# Fitting a two-helix minibinder to a DnaJ chaperone

The target was the molecular chaperone DnaJ from an unclassified Methylobacterium, possibly just one domain of it: MDWTDWNADLENDRLEALRPLLEEYAIKARCVLRLVDALLHEGDQHPDIAHKYERLQADYHEAVLRIEALQHQLETARAWISTLQTRIAEAEDIEEREAVYSVVGLTVTAEDVVVVAARRALLAHLHPDRAAEQDKIRMSARFATASAAFDRIERLRR

The starting design was an 80-residue minibinder: MSAKKKSKKIKKQAKAIIKAFAEIHAKSVKRLAKLFEEHKPNASDPSIKKMKKVLKAMKDIGKTLDKILDILDELLEDDD

A model of the two together, with the target as the first chain:
Amino acid sequence: MDWTDWNADLENDRLEALRPLLEEYAIKARCVLRLVDALLHEGDQHPDIAHKYERLQADYHEAVLRIEALQHQLETARAWISTLQTRIAEAEDIEEREAVYSVVGLTVTAEDVVVVAARRALLAHLHPDRAAEQDKIRMSARFATASAAFDRIERLRR
Amino acid sequence: MSAKKKSKKIKKQAKAIIKAFAEIHAKSVKRLAKLFEEHKPNASDPSIKKMKKVLKAMKDIGKTLDKILDILDELLEDDD
Repeated sequence: MDWTDWNADLENDRLEALRPLLEEYAIKARCVLRLVDALLHEGDQHPDIAHKYERLQADYHEAVLRIEALQHQLETARAWISTLQTRIAEAEDIEEREAVYSVVGLTVTAEDVVVVAARRALLAHLHPDRAAEQDKIRMSARFATASAAFDRIERLRR
Repeated sequence: MSAKKKSKKIKKQAKAIIKAFAEIHAKSVKRLAKLFEEHKPNASDPSIKKMKKVLKAMKDIGKTLDKILDILDELLEDDD
């Protein structure tokens, strides 16, 4: 499946632009049908014109039926795109949450008490004041990364 | 994959349908315009007004079909 080649947002925008144009076509085709019917009911004196109007009526009647089928196909495509957009957003949200927790060695299902304990223990362990001088830069970077991850976890759990 | 293939099939079918109608429509506009000019000298004023309304409505439909084809071409181009 080539999901990465599929731009659902752009596809949905283009399909939305089609909807009003298909509706406009159907409205205009029905308008032509009404005008032609009025001309035929006036008792047209020229059979050549009447024959052409009857052919035009048949063509536009078929066009209306085909446009209605196309509108149904369009709504099916829109429903598919909307479903894919929702599934992609849900997967991205799950992946982002899992990544934040994994920074500090937790899962998204960790009990609140475990998260609190992990924060206290890990930040105390990583605190740069406990590091030898050659390790202080590395431990300070790890401390900041872990602290930011715990801050994000707290925001996600509110 | 099936969602991408299904969408492309729908767009191709829509383009083929609309293109076929646009071609038939353009020929019909031309035929009716010629027919109206042939019968215009003997037609009553109310009939001429109705003939003009029909021709105008058909020309407006042609513009709508062109817009639809433009969008379908863009959608198919993006699939490449």

The site was a long, mostly helical surface, with leucines and tyrosines among charged residues such as the target's Glu11, Arg14, Lys28 and Glu42. The binder laid two helices along it. All structures and binding outcomes here were computed, not measured. Each mutant carried one or more swaps in the binder and was compared with the reference, the best design up to that point.

1. Ser7Lys+Lys50Ala was a poorer predicted binder. Ser7 had hydrogen-bonded to the target's Glu11, and Lys50 had formed a salt bridge with its Glu42. Alanine cannot make that bridge, but the mutant had no reliable pose, and the cost could not be assigned to either swap.

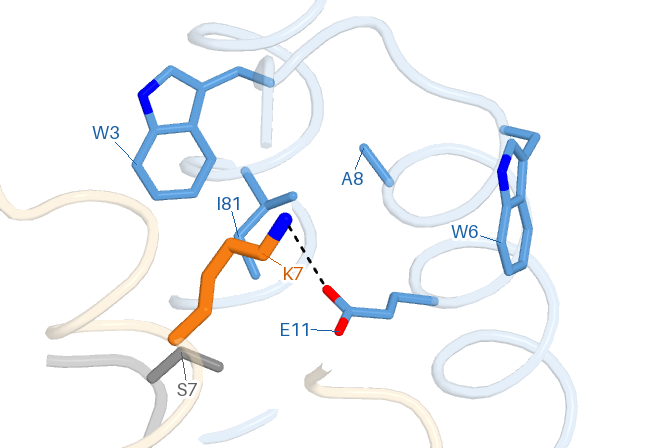
Ser7Lys near target Trp6 and Glu11, with the old side chain gray, the new one orange and target residues blue. The close-ups each come from a single predicted structure, whose polar contacts are dashed; the text follows the consensus of the predictions, so the two can differ.

2. Pro41Asp was predicted to be beneficial and became the reference. Neither residue made steady target contact from this loop position. Elsewhere, binder Met51 took over from His39 against the target's Ile49. Replacing a rigid proline may have let the helices settle differently, though the contacts offered no clear explanation.

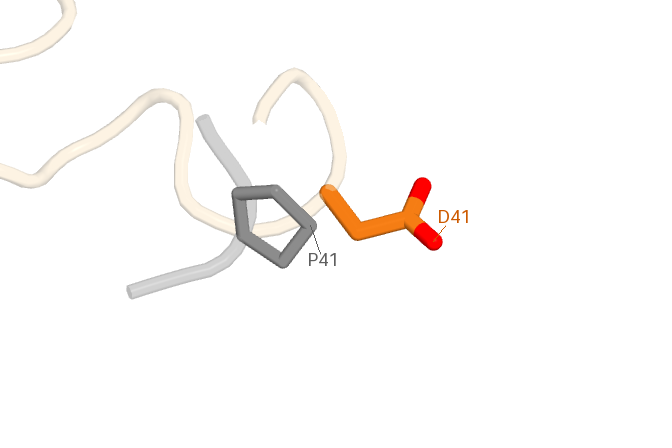
Pro41Asp, with no target residue close enough to draw.

3. Ser7Glu+Ala14Thr+Phe21Tyr+Glu74Val was inferior by the score. On helix 1, Glu7 replaced the hydrogen bond to target Glu11 with a like charge beside it, a plausible penalty. Tyr21 kept the target's Ala63 and Arg66 but lost Glu62, while Thr14 stayed against its Leu70. On helix 2, Val74 rested against target Arg14.

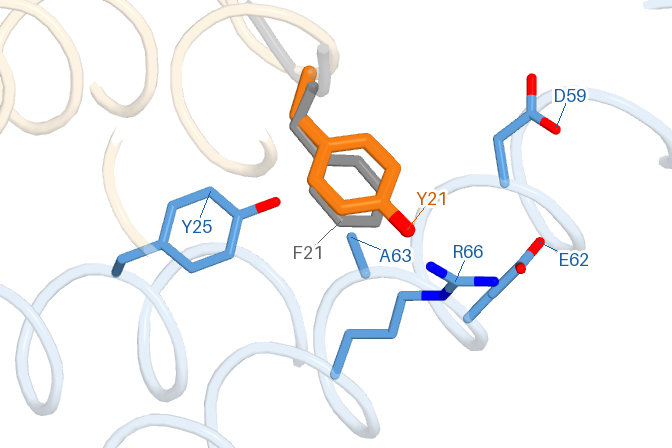
Phe21Tyr beside target Glu62, Ala63 and Arg66.

4. Leu35Val+His39Phe+Lys50Leu+Leu72Asn was a far poorer predicted binder, with no dependable pose. In the reference, Leu35 lay against the target's Ile49 and Lys52, His39 against its His46, and Leu72 against its Leu18. Shortening one leucine, making another polar and removing the charge that paired with target Glu42 could each have contributed.

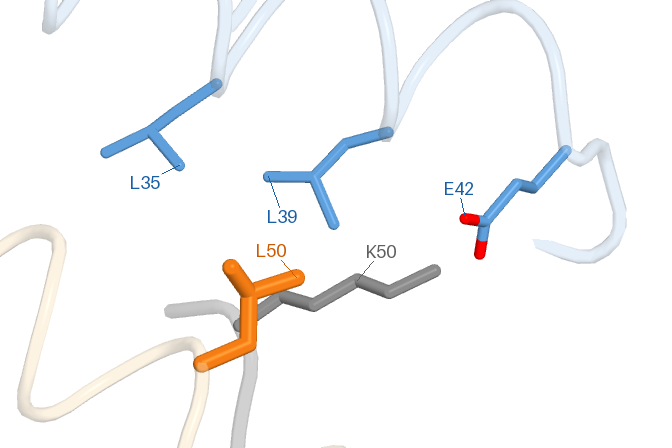
Lys50Leu overlaid on the reference pose, near target Leu35, Leu39 and Glu42.

5. Ile18Leu+Leu32Val+Asp60Glu+Thr64Ile was predicted to be strongly deleterious, and its placement was uncertain. Thr64 had hydrogen-bonded to target Glu24 and Lys28, which an isoleucine side chain cannot do. Valine also shortened the side chain facing target Tyr53. Glu60 preserved the charge that had paired with target Lys28, and Ile18 had only grazed the surface.

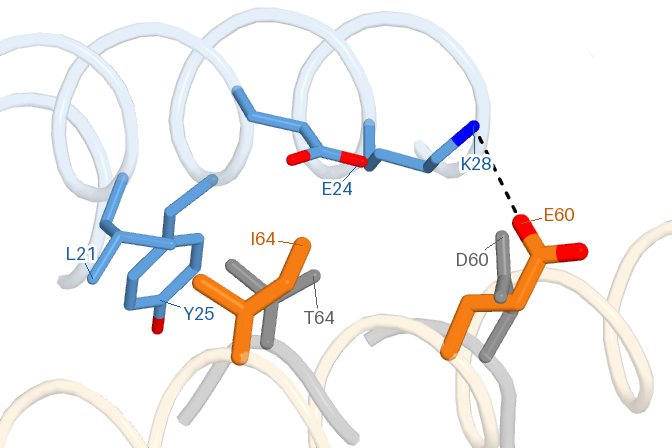
Thr64Ile and Asp60Glu near target Glu24, Tyr25 and Lys28.

6. The mutant His25Met+His39Ser+Ile68Leu+Leu75Met was far inferior by the score. Methionine gave up the polar ring that had hydrogen-bonded to target Tyr60. The other swaps altered side chains that had touched the target's His46, Leu21 and Arg14, respectively. Without a trustworthy pose, the lost hydrogen bond was only one candidate cause.

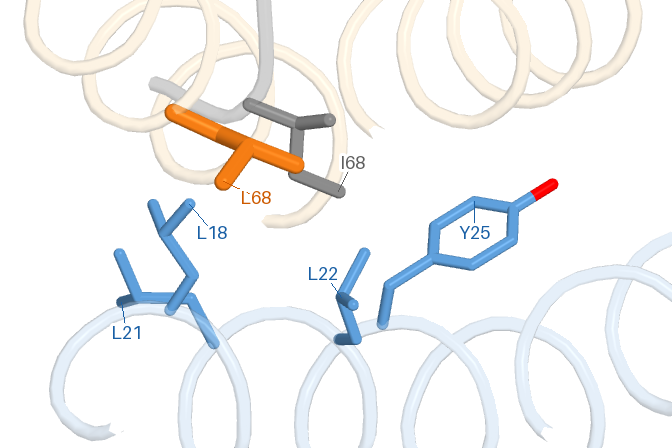
Ile68Leu near target Leu18, Leu21, Leu22 and Tyr25.

7. Ala43Val made a poorer predicted binder. Ala43 sat in the binder's loop with no steady target contact, yet the mutant could not be placed with confidence. A branched side chain might have disturbed this version of the loop, but the contacts did not explain the result.

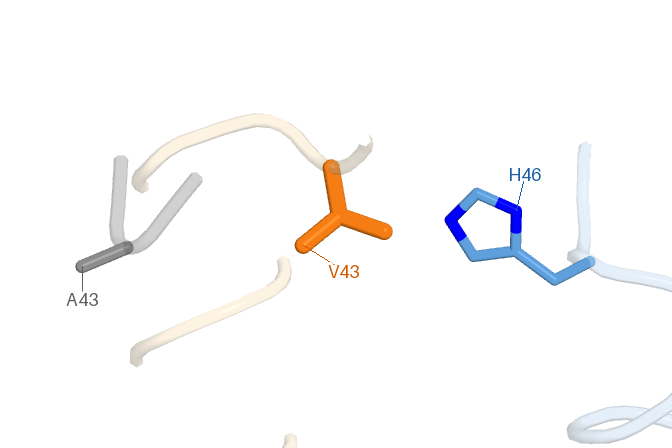
Ala43Val overlaid on the reference pose, near target His46.

8. Ser28Val+His39Gln+Ile71Glu+Asp78Trp was predicted to be highly deleterious and yielded no reliable pose. Ile71 had covered the target's Ala17 and Leu18, nonpolar partners ill suited to glutamate. Tryptophan removed the charge through which Asp78 paired with target Arg14. Ser28 had made only glancing contact, and His39 had touched target His46.

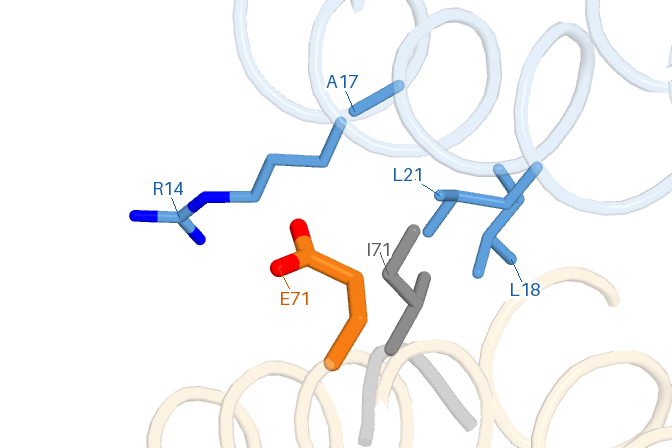
Ile71Glu near target Arg14, Ala17, Leu18 and Leu21.

9. Phe21Leu+Ile61Val was a much better predicted binder and became the reference. On helix 1, Leu21 kept target Ala63 and traded Glu62 and Arg66 for the nonpolar Ile67. On helix 2, Val61 retained the target's Tyr25, Lys28 and Tyr60. Binder Lys11 and Met58 also gained contact with target Leu15 and Val32, respectively. Two smaller hydrophobic residues may have let the helices seat more closely, though neither swap was tested alone.

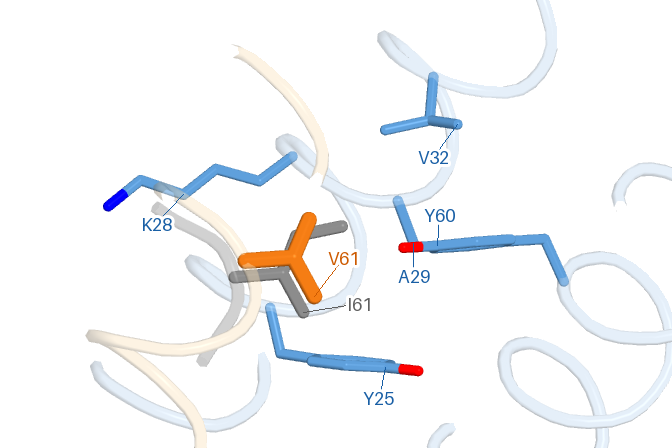
Ile61Val among target Tyr25, Lys28, Val32 and Tyr60.

10. Lys53Met was predicted to be neutral, so the reference stayed. Lys53 on helix 2 had leaned on the target's Leu35, whereas methionine only brushed it. Neither the charge nor that contact appeared to matter much.

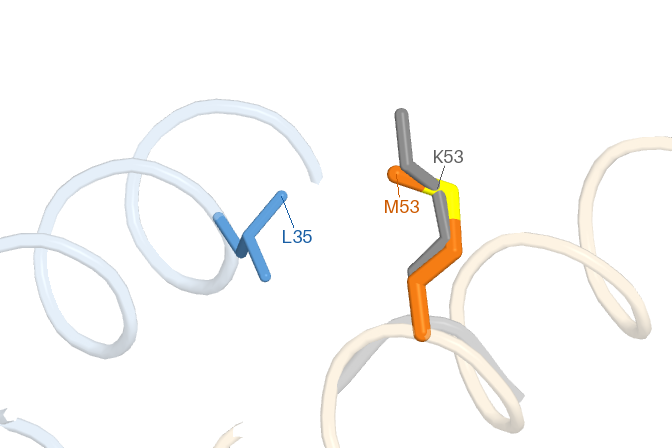
Lys53Met beside target Leu35.

11. Asp60Asn was about level with the reference by the score and was not kept. Asparagine, similar in shape but uncharged, still lay against target Lys28 without the salt bridge. That charge pair seemed dispensable, as surface pairs often are when water competes for both partners.

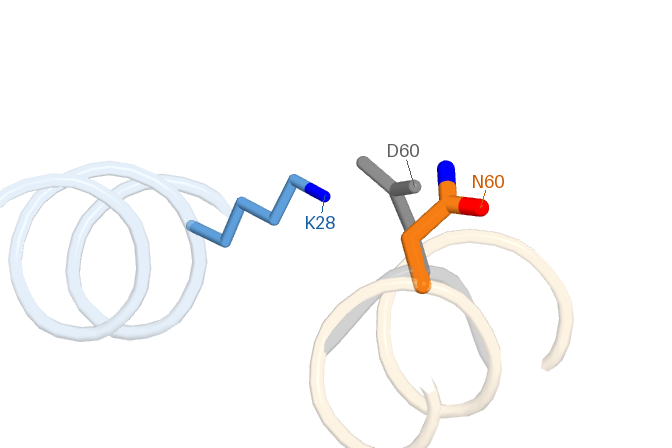
Asp60Asn beside target Lys28.

12. Ala3Asp+Leu35Glu was predicted to be deleterious. Near the start of helix 1, Asp3 exchanged contact with target Trp6 for a hydrogen bond to Trp80. Glu35 kept the target's Ile49 and Lys52 as neighbors but formed no salt bridge, perhaps leaving a charge where leucine fitted better. Binder residues 7, 10 and 11 also lost contacts, while 68 and 71 gained some.

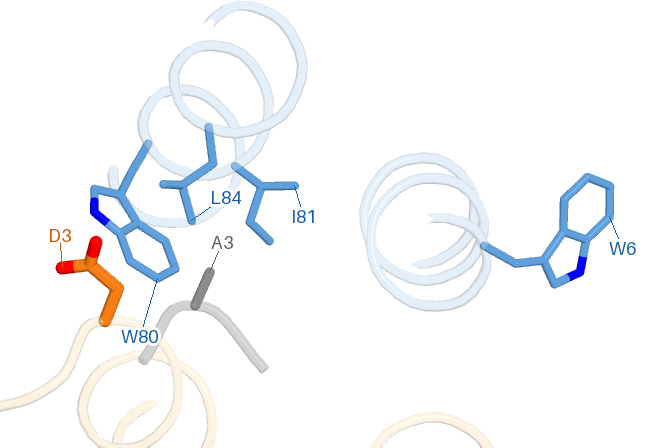
Ala3Asp near target Trp6, Trp80 and Leu84.

13. With Lys50Asn alone, the design was a far poorer predicted binder. The short, neutral asparagine still touched target Leu39 but lost the salt bridge to Glu42. At the other end of helix 2, Asp78 also lost packing against target Arg14. Unlike the pair at position 60, this salt bridge appeared important, consistent with the earlier mutants that removed Lys50.

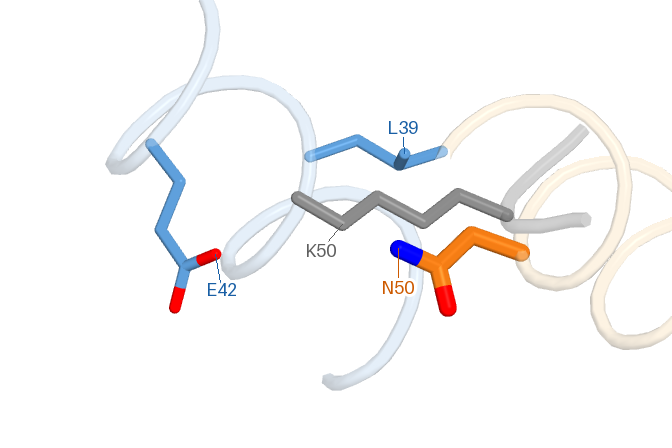
Lys50Asn beside target Leu39 and Glu42.

14. Lys4Asn+Val61Met was far inferior by the score. Asn4 lost the lysine's contact with target Trp6, and binder residues 3, 7 and 11 lost contacts too. Met61 kept valine's partners and also reached the target's Ala29 and Val32. Touching more residues was not enough: the longer side chain may have crowded the site, or the loosened start of helix 1 may have been responsible.

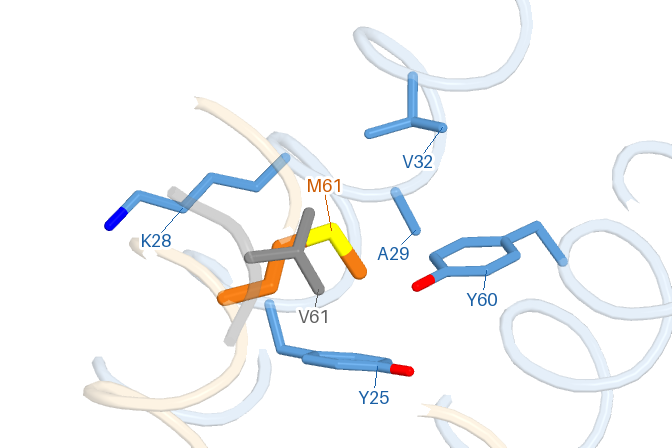
Val61Met among target Tyr25, Lys28, Ala29, Val32 and Tyr60.

15. Lys4Val+Lys50Asn+Met58Lys+Leu75Asp was predicted to be severely deleterious, with no credible pose. It included Lys50Asn, already costly alone. It also put a charge where Met58 had nestled among the target's Val32, Leu56 and Tyr60, and replaced side chains that had touched its Trp6 and Arg14. Any added cost from those swaps could not be separated.

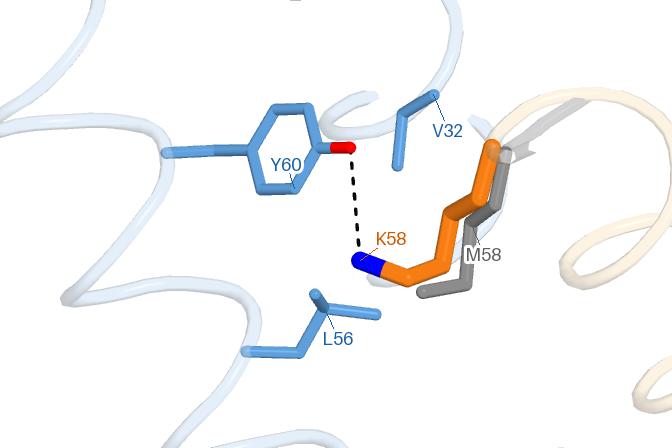
Met58Lys near target Val32, Leu56 and Tyr60.

16. Ala3Val+Val61Asn gave a poorer predicted binder. Val3 extended its contacts from target Trp6 to Trp80 and Leu84. Asn61 hydrogen-bonded to the backbone of target Tyr25 but lost touch with Tyr60, and binder Ile10 left the target's Gln73 and Leu74. The new hydrogen bond may not have repaid the cost of a polar group between two aromatic rings.

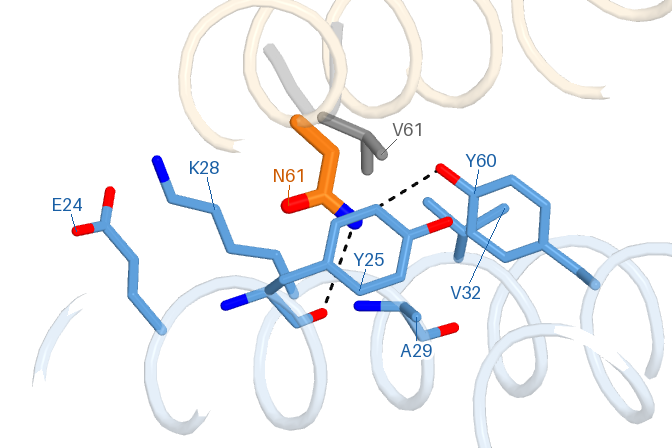
Val61Asn near target Tyr25, Lys28 and Tyr60.

17. His25Asn+Ala43Val+Ser47Thr+Leu65Ile was superior by the score and became the reference. Asn25 preserved the hydrogen bond to target Tyr60, and Ile65 stayed against its Tyr25. Val43 and Thr47 only skimmed the target. Binder Leu32 and Leu35 gained contact with target Leu56 and Tyr53, respectively, although binder Glu38 came near the like-charged target Asp48. No swap could take individual credit, and Ala43Val had been unfavorable alone on an earlier reference, suggesting that its effect depended on context.

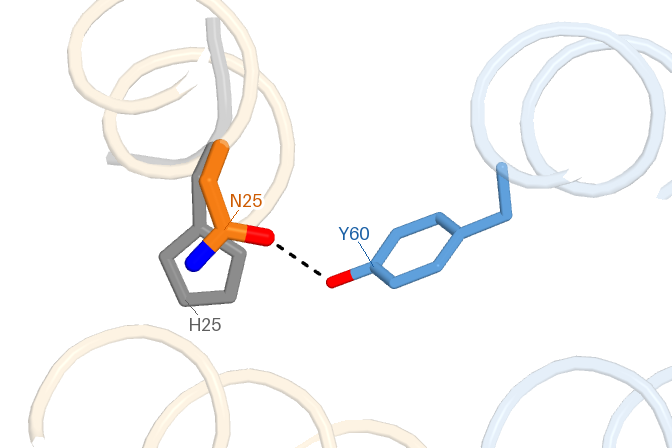
His25Asn beside target Tyr60.

That last mutant was the best design overall, a far better predicted binder than the start, with a confidently modelled interface. It carried Phe21Leu+His25Asn+Pro41Asp+Ala43Val+Ser47Thr+Ile61Val+Leu65Ile.

Its sequence was: MSAKKKSKKIKKQAKAIIKALAEINAKSVKRLAKLFEEHKDNVSDPTIKKMKKVLKAMKDVGKTIDKILDILDELLEDDD

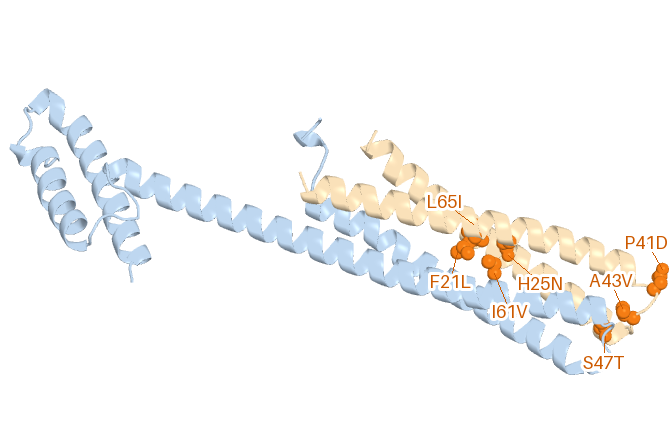
The final complex, with the target pale blue, the binder pale orange and side chains that differ from the start shown as orange spheres.

For this target, the predictions favored a long hydrophobic interface with a few well-placed polar partners. The clearest preference was lysine at binder position 50, facing target Glu42. By contrast, the charges at binder positions 53 and 60 could each be removed with little predicted change.

The remaining preferences were less certain because they came from combined swaps. Compact nonpolar residues were favored at binder positions 21 and 61, with leucine against target Ala63 and Ile67, and valine between its Tyr25 and Tyr60. The best design also kept hydrophobic side chains at 32, 35 and 58 around target Tyr53 and Leu56, and at 68, 71 and 72 along target Leu18 and Leu21. Its polar contacts included Ser7 with target Glu11, Asn25 with target Tyr60, Thr64 with target Glu24 and Lys28, and Asp78 with target Arg14.

The predictions disfavored mutants that replaced Lys50, put charged or polar groups on the hydrophobic face, or set an acid at position 7 beside target Glu11. Extra contacts alone did not ensure a better predicted binder, and loop positions 41 and 43 mattered despite making little or no contact with the target.